Substitutions in an antibody Fv designed against a PilT protein domain protein

The target was a bacterial PilT protein domain protein, with this sequence: MYAIDTNVLIRYIIEDDPEQAQKATEAIEQLTTEKQGFISCIVLCELNWVLKTAYKISKPERVATLQKVLSVPVFEIEQLDCCLKALRRYEKGKADFSDYLIQQIGEKHGYEILLTFDQKASRETGFQCPF

The starting Fv, numbered sequentially along each chain: VH: QVQLKQSGPGLVAPSQSLSITCTVSGFSLRKHHISWVRQPPGKGLEWLGVIWVSGNTAYNSALKSRLTISKDNSKSQVFLKMNSLQSEDTARYYCASESYFFERMSYWGQGTSVTVSA VL: DVLMTQSPLSLPVSLGDQASISCRSSQSLQDDYGYYDLEWYLQKPGQSPKLLIYKAEYQFSGVPNRFSGSGSGTDFTLKISRVEAEDLGVYYCFQRLHVPYTFGGGTKLEIK

The predicted pose of the binder on its target:
């Protein structure tokens, strides 16, 4: 069983380096529902950020990619419920995916409001600007 | 670098079968869907079908009974077979790829010109 | 099957003009996430089709900024803000929400 790093997912998804893409694919294909690969919340946030900033992937495509990653049977997703809820909010909202995920994890632990300086995000349910 | 290279015949007799091979490089057929599209001379584009990463297929409703799309992941090849060709099947045939993750036909083969005549 | 109707069939322009091409679908193209599965392709003479716009409004890599897509539901528009000689050819809309996937009939952009 492996925890999977962001760069392994990038090579698997983007395929911009054929040798590394093949190795990433081989590693992921060895996984089973009994011997899963672990995907942390940090990796999901990094994945979205790298796809956006380094590869200029559009928001609808990043949302679709995150949904597909969250649905892979051989992946064990850290806080899957929070990730799914954050993704649903992300696709319709103005804040970043990481902001929604932070808010969802906080809410799960009894902290209903995320403090943020992002004025547009602060208009959404569960967010507040400290000013 | 992504490429789709097509091979296949130029001339086919009526009632015979067409076979076109699309050989891909720069990506894996385990992570890309392949669609087939044709264009009769002077006419528009017509979607023929798709083979998804799973190996499942879907076809143009009017052509379904005569079409088979298959692939060999290890050889990076996708195959179009069409039976019982008639003159109206004269067209340029294209393969096109889309990522499982980025659902759009980003890359196209050069096309294969197929003429059906006696 | 989803019928895709383009208008006009032929669009004569002068270089530098704005051009606008319509595409209408017989069914909504909105997916479960609120995006529209409508694409625009350009086919220049003797060439394979090339993707311009996906998800109704997003430019594919390398596509000039003068191309923009818009629309919702069943009605979609491709605009070219300043037509250049390299933009001449046939434009196709394409839906990919409903199997079988379908193209529009094409709009020829040509010099007047």
């Amino acid at each position: 069983m492996y925890a999977i790093d962001t760069n392994v997912l990038i090579r698997y998804i983007i395929e911009d380096d054929p040798e590394q893409a093949q190795k990433a694919t081989e590693a992921i294909e060895q996984l089973t529902t009994e011997k899963q690969g672990f995907i942390s919340c940090i990796v999901l946030c990094e994945l979205n950020w790298v796809l956006k900033t380094a590869y200029k992937i559009s928001k609808p495509e990043r949302v679709a990619t995150l949904q597909k990653v969250l649905s892979v049977p051989v992946f064990e997703i850290e806080q899957l419920d929070c990730c799914l809820k954050a993704l649903r909010r992300y696709e319709k909202g103005k804040a970043d995916f990481s902001d929604y995920l932070i808010q969802q994890i906080g809410e799960k632990h009894g902290y209903e409001i995320l403090l943020t300086f992002d004025q547009k995000a602060s208009r959404e349910t569960g967010f507040q600007c400290p000013f | 670098q992504v490429q789709l290279k097509q091979s296949g015949p130029g001339l086919v007799a009526p009632s015979q079968s067409l076979s076109i091979t699309c050989t891909v490089s720069g990506f894996s057929l385990r992570k890309h869907h392949i669609s087939w599209v044709r264009q009769p001379p002077g006419k528009g584009l017509e979607w023929l079908g798709v083979i998804w990463v799973s190996g499942n297929t879907a076809y143009n409703s009017a052509l379904k009974s005569r079409l088979t799309i298959s692939k060999d992941n290890s050889k990076s090849q996708v195959f179009l077979k069409m039976n019982s060709l008639q003159s109206e099947d004269t067209a340029r045939y294209y393969c096109a790829s889309e990522s499982y993750f980025f659902e759009r036909m980003s890359y196209w083969g050069q096309g294969t010109s197929v003429t059906v005549s006696a | 099957d989803v019928l895709m109707t383009q208008s006009p069939l032929s669009l004569p322009v002068s270089l530098g003009d704005q051009a606008s091409i319509s595409c209408r679908s017989s069914q909504s193209l909105q997916d479960d996430y609120g995006y529209y599965d409508l694409e625009w392709y350009l086919q220049k003479p003797g060439q394979s089709p090339k993707l311009l716009i996906y998800k109704a409004e997003y430019q594919f890599s390398g596509v000039p900024n003068r191309f923009s897509g818009s629309g919702s539901g069943t009605d979609f528009t491709l605009k070219i803000s300043r037509v250049e000689a390299e933009d001449l050819g046939v434009y196709y809309c394409f839906q990919r929400l409903h199997v079988p996937y379908t193209f529009g009939g094409g709009t020829k952009l040509e010099i007047k």

All structures and binding effects described here were predicted computationally, and none was measured.

Round 1. Heavy-chain p.Phe101Arg/light-chain p.Tyr54Leu replaced two aromatic residues. Phe101, in CDR-H3, had rested against target Tyr12, Ile13, Thr65 and Lys68, while the framework residue Tyr54 had lain against target Ser58 and Glu61 and hydrogen-bonded to both. Predicted affinity was far lower, and the complex could not be modelled reliably. Either a charge in a largely nonpolar site or the loss of the tyrosine's hydrogen bonds could have been responsible.

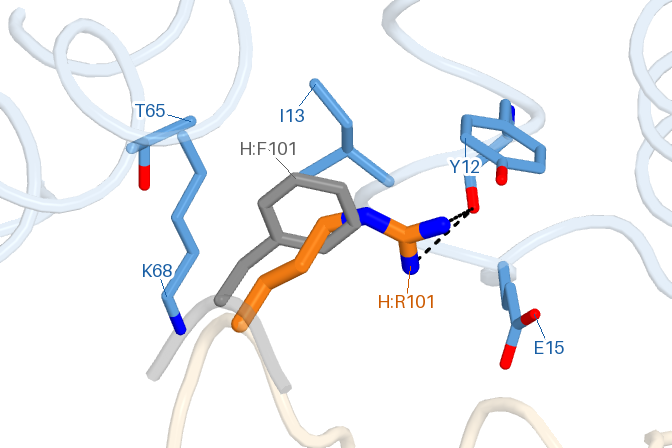
Heavy-chain p.Phe101Arg near target Tyr12, Ile13, Thr65 and Lys68, with the old side chain gray, the new one orange and target residues blue. The close-ups each come from a single predicted structure, whose polar contacts are dashed; a bond that most other predictions lack is treated as absent in the text.

Round 2. Light-chain p.Tyr35Gln changed a CDR-L1 residue that leaned on target Pro60. The substitution was predicted to be harmful. Glutamine still reached Pro60, but heavy-chain Glu103 lost its salt bridge to target Lys68, heavy-chain Arg104 its packing against target Glu61, and light-chain Tyr54 its hydrogen bond to target Ser58. Proline stacks well against aromatic faces, so a flexible amide probably gave the interface less support.

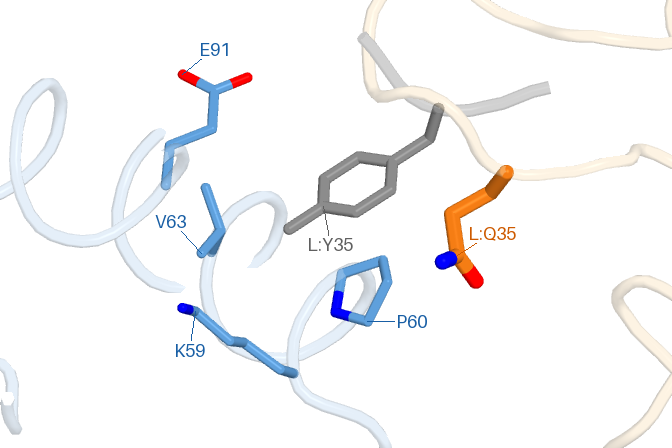
Light-chain p.Tyr35Gln with target Lys59, Pro60, Val63 and Glu91.

Round 3. The substitutions were heavy-chain p.Ser28Asn/light-chain p.Tyr54Arg. Ser28, in CDR-H1, had hydrogen-bonded through its backbone to target Glu15, and Tyr54 had engaged target Ser58 and Glu61. The pair gave a much lower predicted affinity and no dependable binding mode. A backbone bond can survive a side-chain change, which made the tyrosine's loss the likelier cause, though this round could not separate the two.

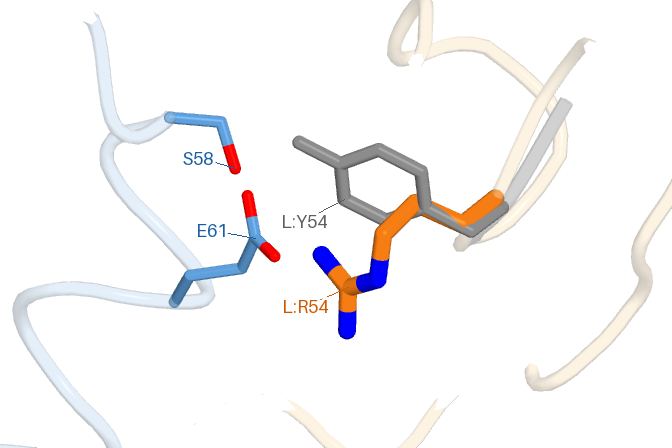
Light-chain p.Tyr54Arg beside target Ser58 and Glu61.

Round 4. Heavy-chain p.Phe101Arg was tried alone, removing the ring that met target Tyr12, Ile13, Thr65 and Lys68. It was predicted to be very harmful, and the antibody's placement became uncertain. This substitution was therefore enough to produce a drop like that of round 1. Arginine is costly to strip of water, and here it would probably have faced both nonpolar surface and the like charge of Lys68.

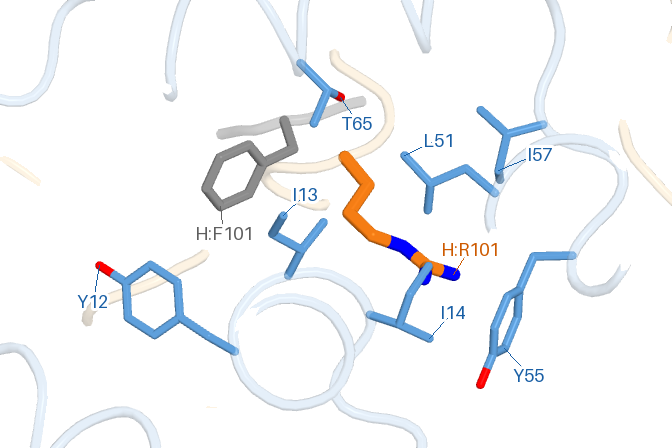
Heavy-chain p.Phe101Arg laid onto the earlier design's pose, among target Tyr12, Ile13, Ile14, Leu51, Tyr55, Ile57 and Thr65.

Round 5. Heavy-chain p.Glu103Asp shortened the CDR-H3 side chain that formed a salt bridge with target Lys68. Although the charge was preserved, predicted affinity was far lower, with no trustworthy structure to inspect. Aspartate is one methylene shorter, so it may have fallen short of the lysine or altered the loop's shape.

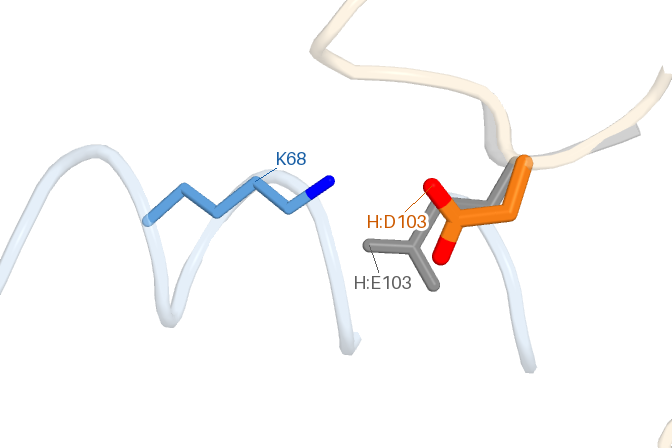
Heavy-chain p.Glu103Asp and target Lys68.

Round 6. Heavy-chain p.Arg30Lys/p.Phe101Leu altered a CDR-H1 arginine that only grazed target Glu29, along with the phenylalanine beside target Tyr12, Ile13, Thr65 and Lys68. Together they were predicted to be strongly harmful, leaving the complex poorly defined. Leucine is hydrophobic but lacks a broad, flat face and may have underfilled the site, although a contribution from Lys30 could not be excluded.

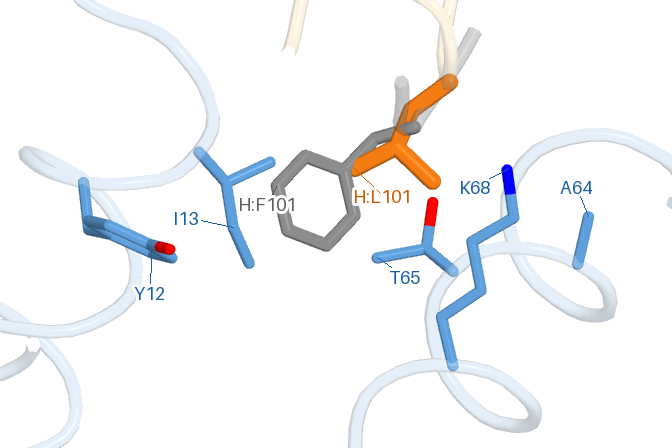
Heavy-chain p.Phe101Leu with target Tyr12, Ile13, Ala64, Thr65 and Lys68.

Round 7. Heavy-chain p.Phe102Tyr added a hydroxyl to the CDR-H3 ring nestled among target Ile13, Ile14, Ile57 and Glu61. Predicted affinity came out much lower, and no convincing arrangement of the complex emerged. A site lined with isoleucines probably offered the hydroxyl little room and no good replacement for its hydrogen bonds to water.

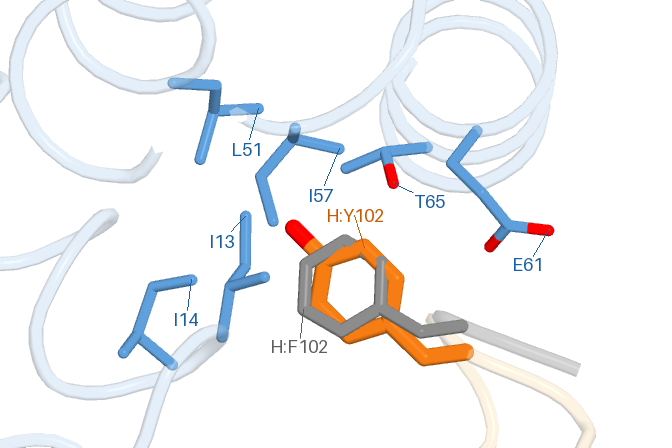
Heavy-chain p.Phe102Tyr amid target Ile13, Ile14, Leu51, Ile57, Glu61 and Thr65.

Round 8. Heavy-chain p.Ser28Ala/p.Phe102Ser changed the serine whose backbone bonded to target Glu15 and the ring that contacted target Ile13, Ile14, Ile57 and Glu61. This combination was predicted to be severely harmful, and its contacts could not be assigned with confidence. A small, polar serine would have left the isoleucine patch uncovered, a plausible cause, though neither substitution was tested alone.

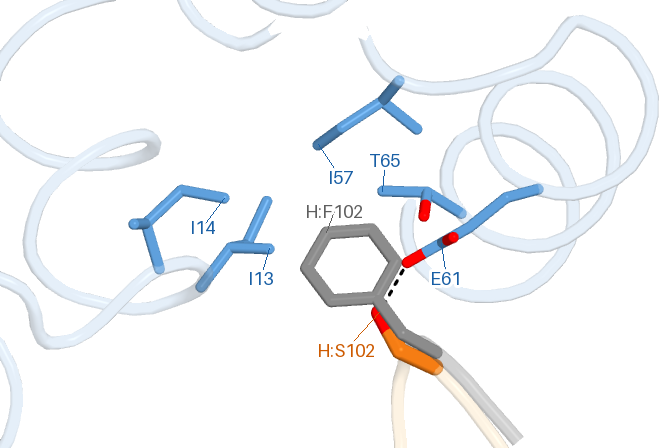
Heavy-chain p.Phe102Ser facing target Ile13, Ile14, Ile57, Glu61 and Thr65.

Round 9. Heavy-chain p.Glu103Tyr put a neutral aromatic residue in place of the salt-bridge partner of target Lys68. The result was a far lower predicted affinity and an unsettled binding mode. Taken with round 5, this suggested that the position needed both a negative charge and the reach of glutamate.

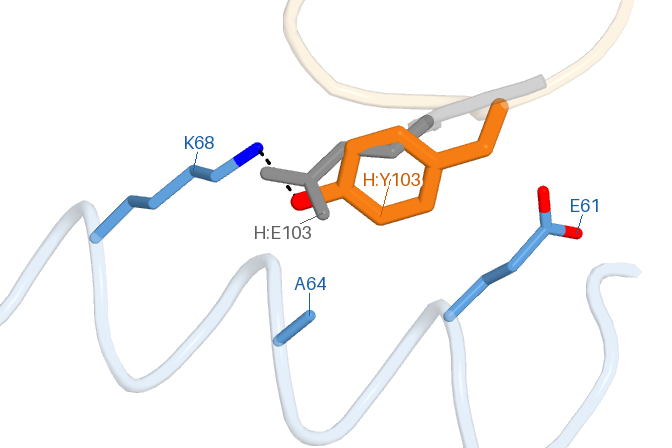
Heavy-chain p.Glu103Tyr near target Glu61, Ala64 and Lys68.

Round 10. Light-chain p.Tyr35Trp enlarged the ring lying against target Pro60. Predicted affinity was higher, and this variant became the working design. Tryptophan kept the Pro60 contact and also reached target Val63, so its wider face probably covered more of the nonpolar surface on that helix.

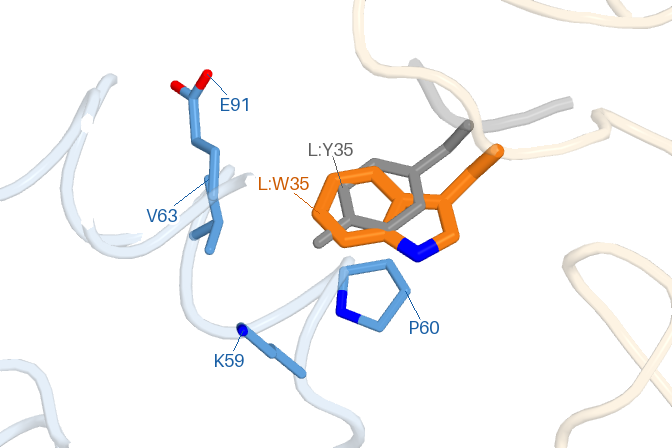
Light-chain p.Tyr35Trp alongside target Lys59, Pro60, Val63 and Glu91.

Round 11. Light-chain p.Trp35Ile exchanged the indole spanning target Pro60 and Val63 for a branched aliphatic group. Against the new working design, it was predicted to be very harmful. Isoleucine touched only Pro60. Heavy-chain His32 gained packing with target Glu15, but heavy-chain Arg104 no longer lay against target Glu61, nor light-chain Lys55 against Pro60. Hydrophobicity apparently could not stand in for a large, flat ring.

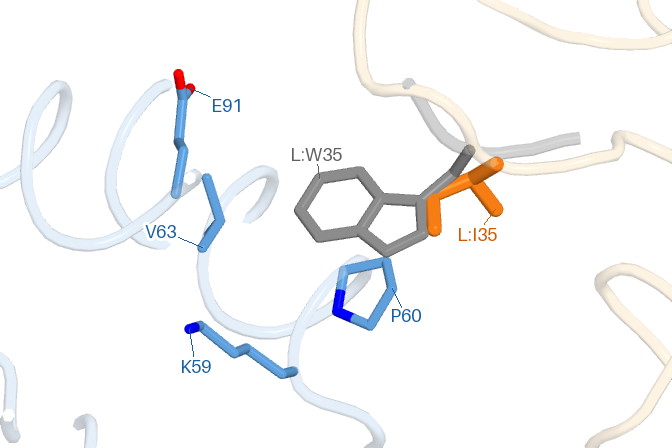
Light-chain p.Trp35Ile with target Lys59, Pro60, Val63 and Glu91.

Round 12. Heavy-chain p.Phe101Tyr/light-chain p.Tyr58His modified the ring at target Tyr12, Ile13, Thr65 and Lys68, and a CDR-L2 ring resting on target Ser58 and Pro60. Predicted affinity was much lower, and the model could not place the antibody with any certainty. The added hydroxyl may have crowded its site, or the smaller histidine may have covered Pro60 less well; the effects were inseparable.

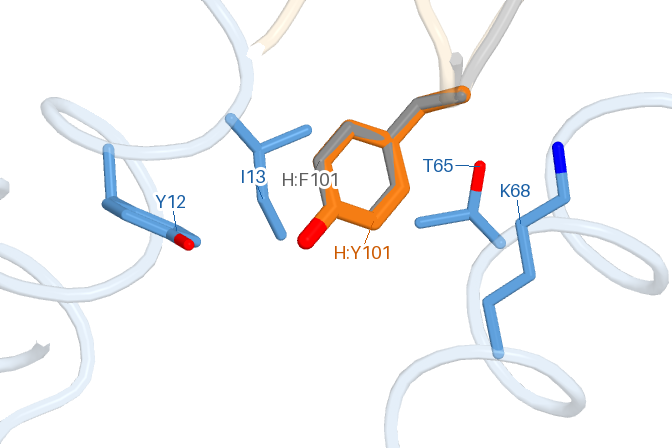
Heavy-chain p.Phe101Tyr among target Tyr12, Ile13, Thr65 and Lys68.

Round 13. In heavy-chain p.Phe27Tyr/light-chain p.Tyr54Arg, the first residue, in CDR-H1, had only brushed target Glu15, while the second had packed and hydrogen-bonded with target Ser58 and Glu61. The pair was predicted to be strongly harmful. Yet Tyr27 settled against Glu15, Arg54 hydrogen-bonded to Ser58 and formed a salt bridge with Glu61, and heavy-chain Phe101 gained a backbone hydrogen bond to target Thr65. Packing was lost between position 54 and Ser58, and between light-chain Trp35 and target Val63. These contacts did not readily explain so large a drop.

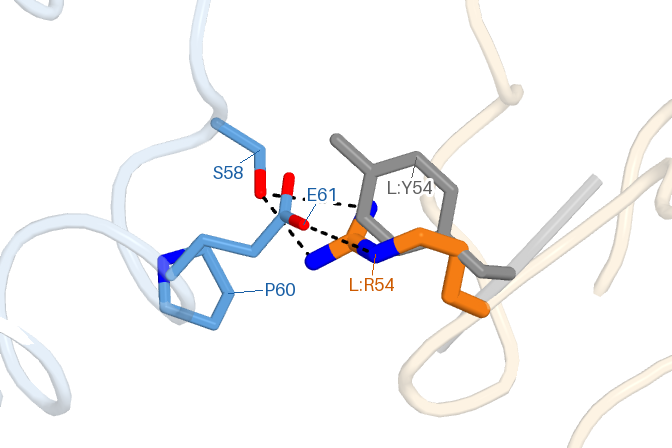
Light-chain p.Tyr54Arg next to target Ser58, Pro60 and Glu61.

Round 14. Heavy-chain p.Tyr100Phe/light-chain p.Tyr33Thr changed a CDR-H3 residue that lay against target Lys68 and bonded to it through the backbone, plus a CDR-L1 residue touching target Glu91. The pair was predicted to be helpful and joined Trp35 in the working design. Phe100 kept both interactions with Lys68, while Thr33 retained Glu91 and added a backbone hydrogen bond to target Lys92; heavy-chain Arg104 lost its packing against target Glu61. The smaller threonine may have let its loop approach more closely, but neither substitution could be credited alone.

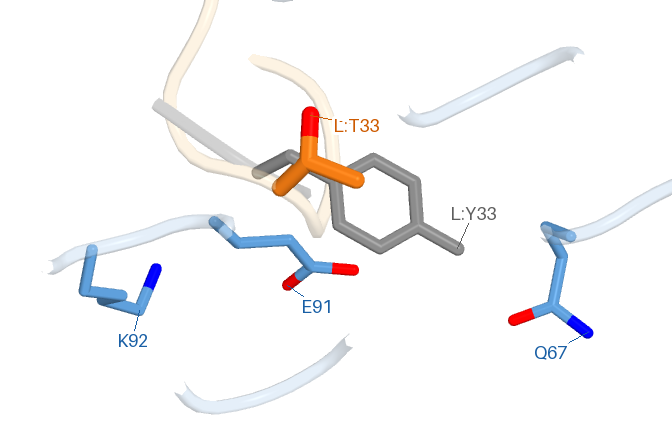
Light-chain p.Tyr33Thr with target Gln67, Glu91 and Lys92.

Round 15. Heavy-chain p.Arg30Thr/light-chain p.Gln59Leu replaced an arginine that by now formed a salt bridge with target Glu29, and a CDR-L2 glutamine with no consistent target contact. They were predicted to be harmless but no improvement, so the working design stayed unchanged. Thr30 hydrogen-bonded to Glu29, Leu59 likewise made no lasting contact, and heavy-chain Ser28 lost its backbone bond to target Glu15. A neutral polar partner seemed sufficient for Glu29.

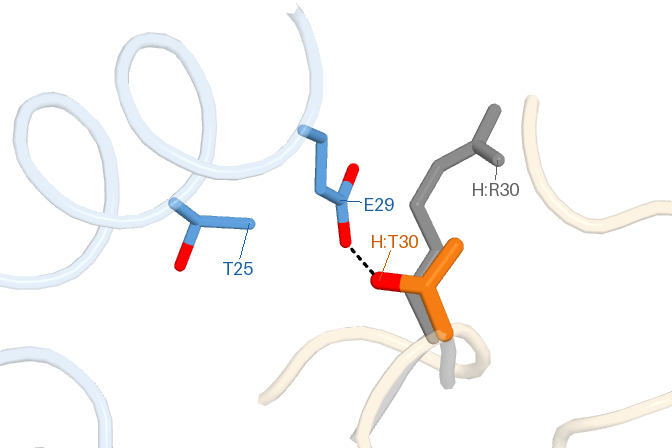
Heavy-chain p.Arg30Thr near target Thr25 and Glu29.

Round 16. Light-chain p.Trp35His shrank the ring that now covered target Lys59, Pro60 and Val63. Predicted affinity was far lower. Histidine reached only Pro60, light-chain Thr33 lost its backbone bond to target Lys92, and light-chain Lys55 slipped off Pro60. A small, polar aromatic ring probably could neither span the patch nor hold its neighbours in place.

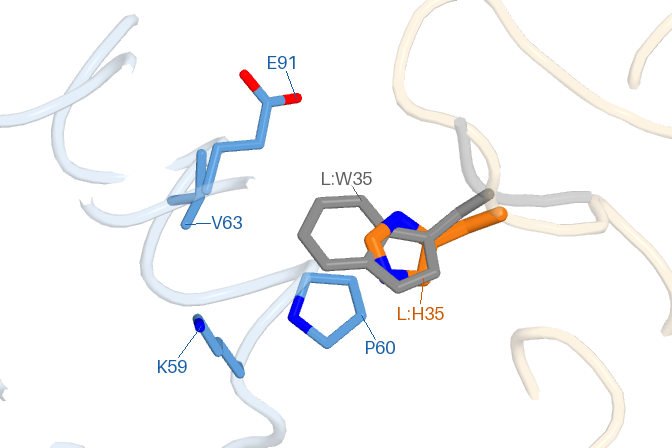
Light-chain p.Trp35His beside target Lys59, Pro60, Val63 and Glu91.

The best design came from round 14 and carried heavy-chain p.Tyr100Phe with light-chain p.Tyr33Thr/p.Tyr35Trp. Its interface was modelled with confidence, and its predicted affinity was far higher than the starting design's.

Its sequence was: VH: QVQLKQSGPGLVAPSQSLSITCTVSGFSLRKHHISWVRQPPGKGLEWLGVIWVSGNTAYNSALKSRLTISKDNSKSQVFLKMNSLQSEDTARYYCASESFFFERMSYWGQGTSVTVSA VL: DVLMTQSPLSLPVSLGDQASISCRSSQSLQDDTGWYDLEWYLQKPGQSPKLLIYKAEYQFSGVPNRFSGSGSGTDFTLKISRVEAEDLGVYYCFQRLHVPYTFGGGTKLEIK

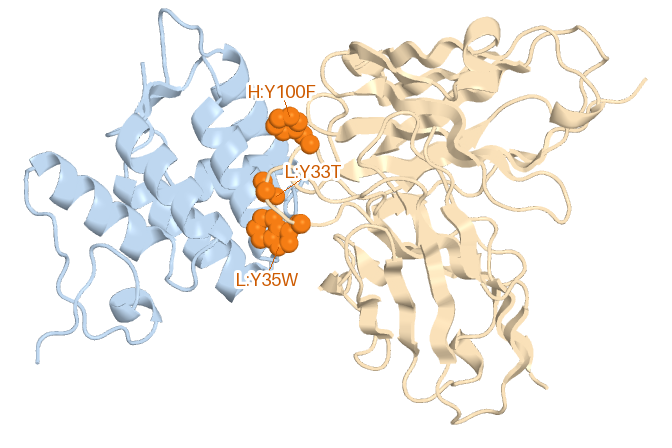
The whole final complex, with the target pale blue, the binder pale orange and side chains that differ from the start as orange spheres.

For this target, the predictions favored a core of heavy-chain phenylalanines: Phe101 against target Tyr12, Ile13, Thr65 and Lys68, and Phe102 against target Ile13, Ile14 and Ile57. Beside them, they favored a full-length glutamate at heavy-chain 103 to pair with target Lys68. On the light chain, the preference was for a large aromatic face at position 35, ideally tryptophan, over target Lys59, Pro60 and Val63. Light-chain Tyr54, at target Ser58 and Glu61, also looked worth keeping, though it was never changed alone.

Around that core, the predictions favored heavy-chain Phe100 together with light-chain Thr33, and tolerated arginine or threonine at heavy-chain 30. Heavy-chain Lys31, His32 and Arg104 supplied polar contacts to target Glu15 or Glu61 but went untested. The changes to avoid, by these predictions, were a positive charge at heavy-chain 101, a hydroxyl at 102, a shorter or neutral residue at 103, and a smaller side chain at light-chain 35.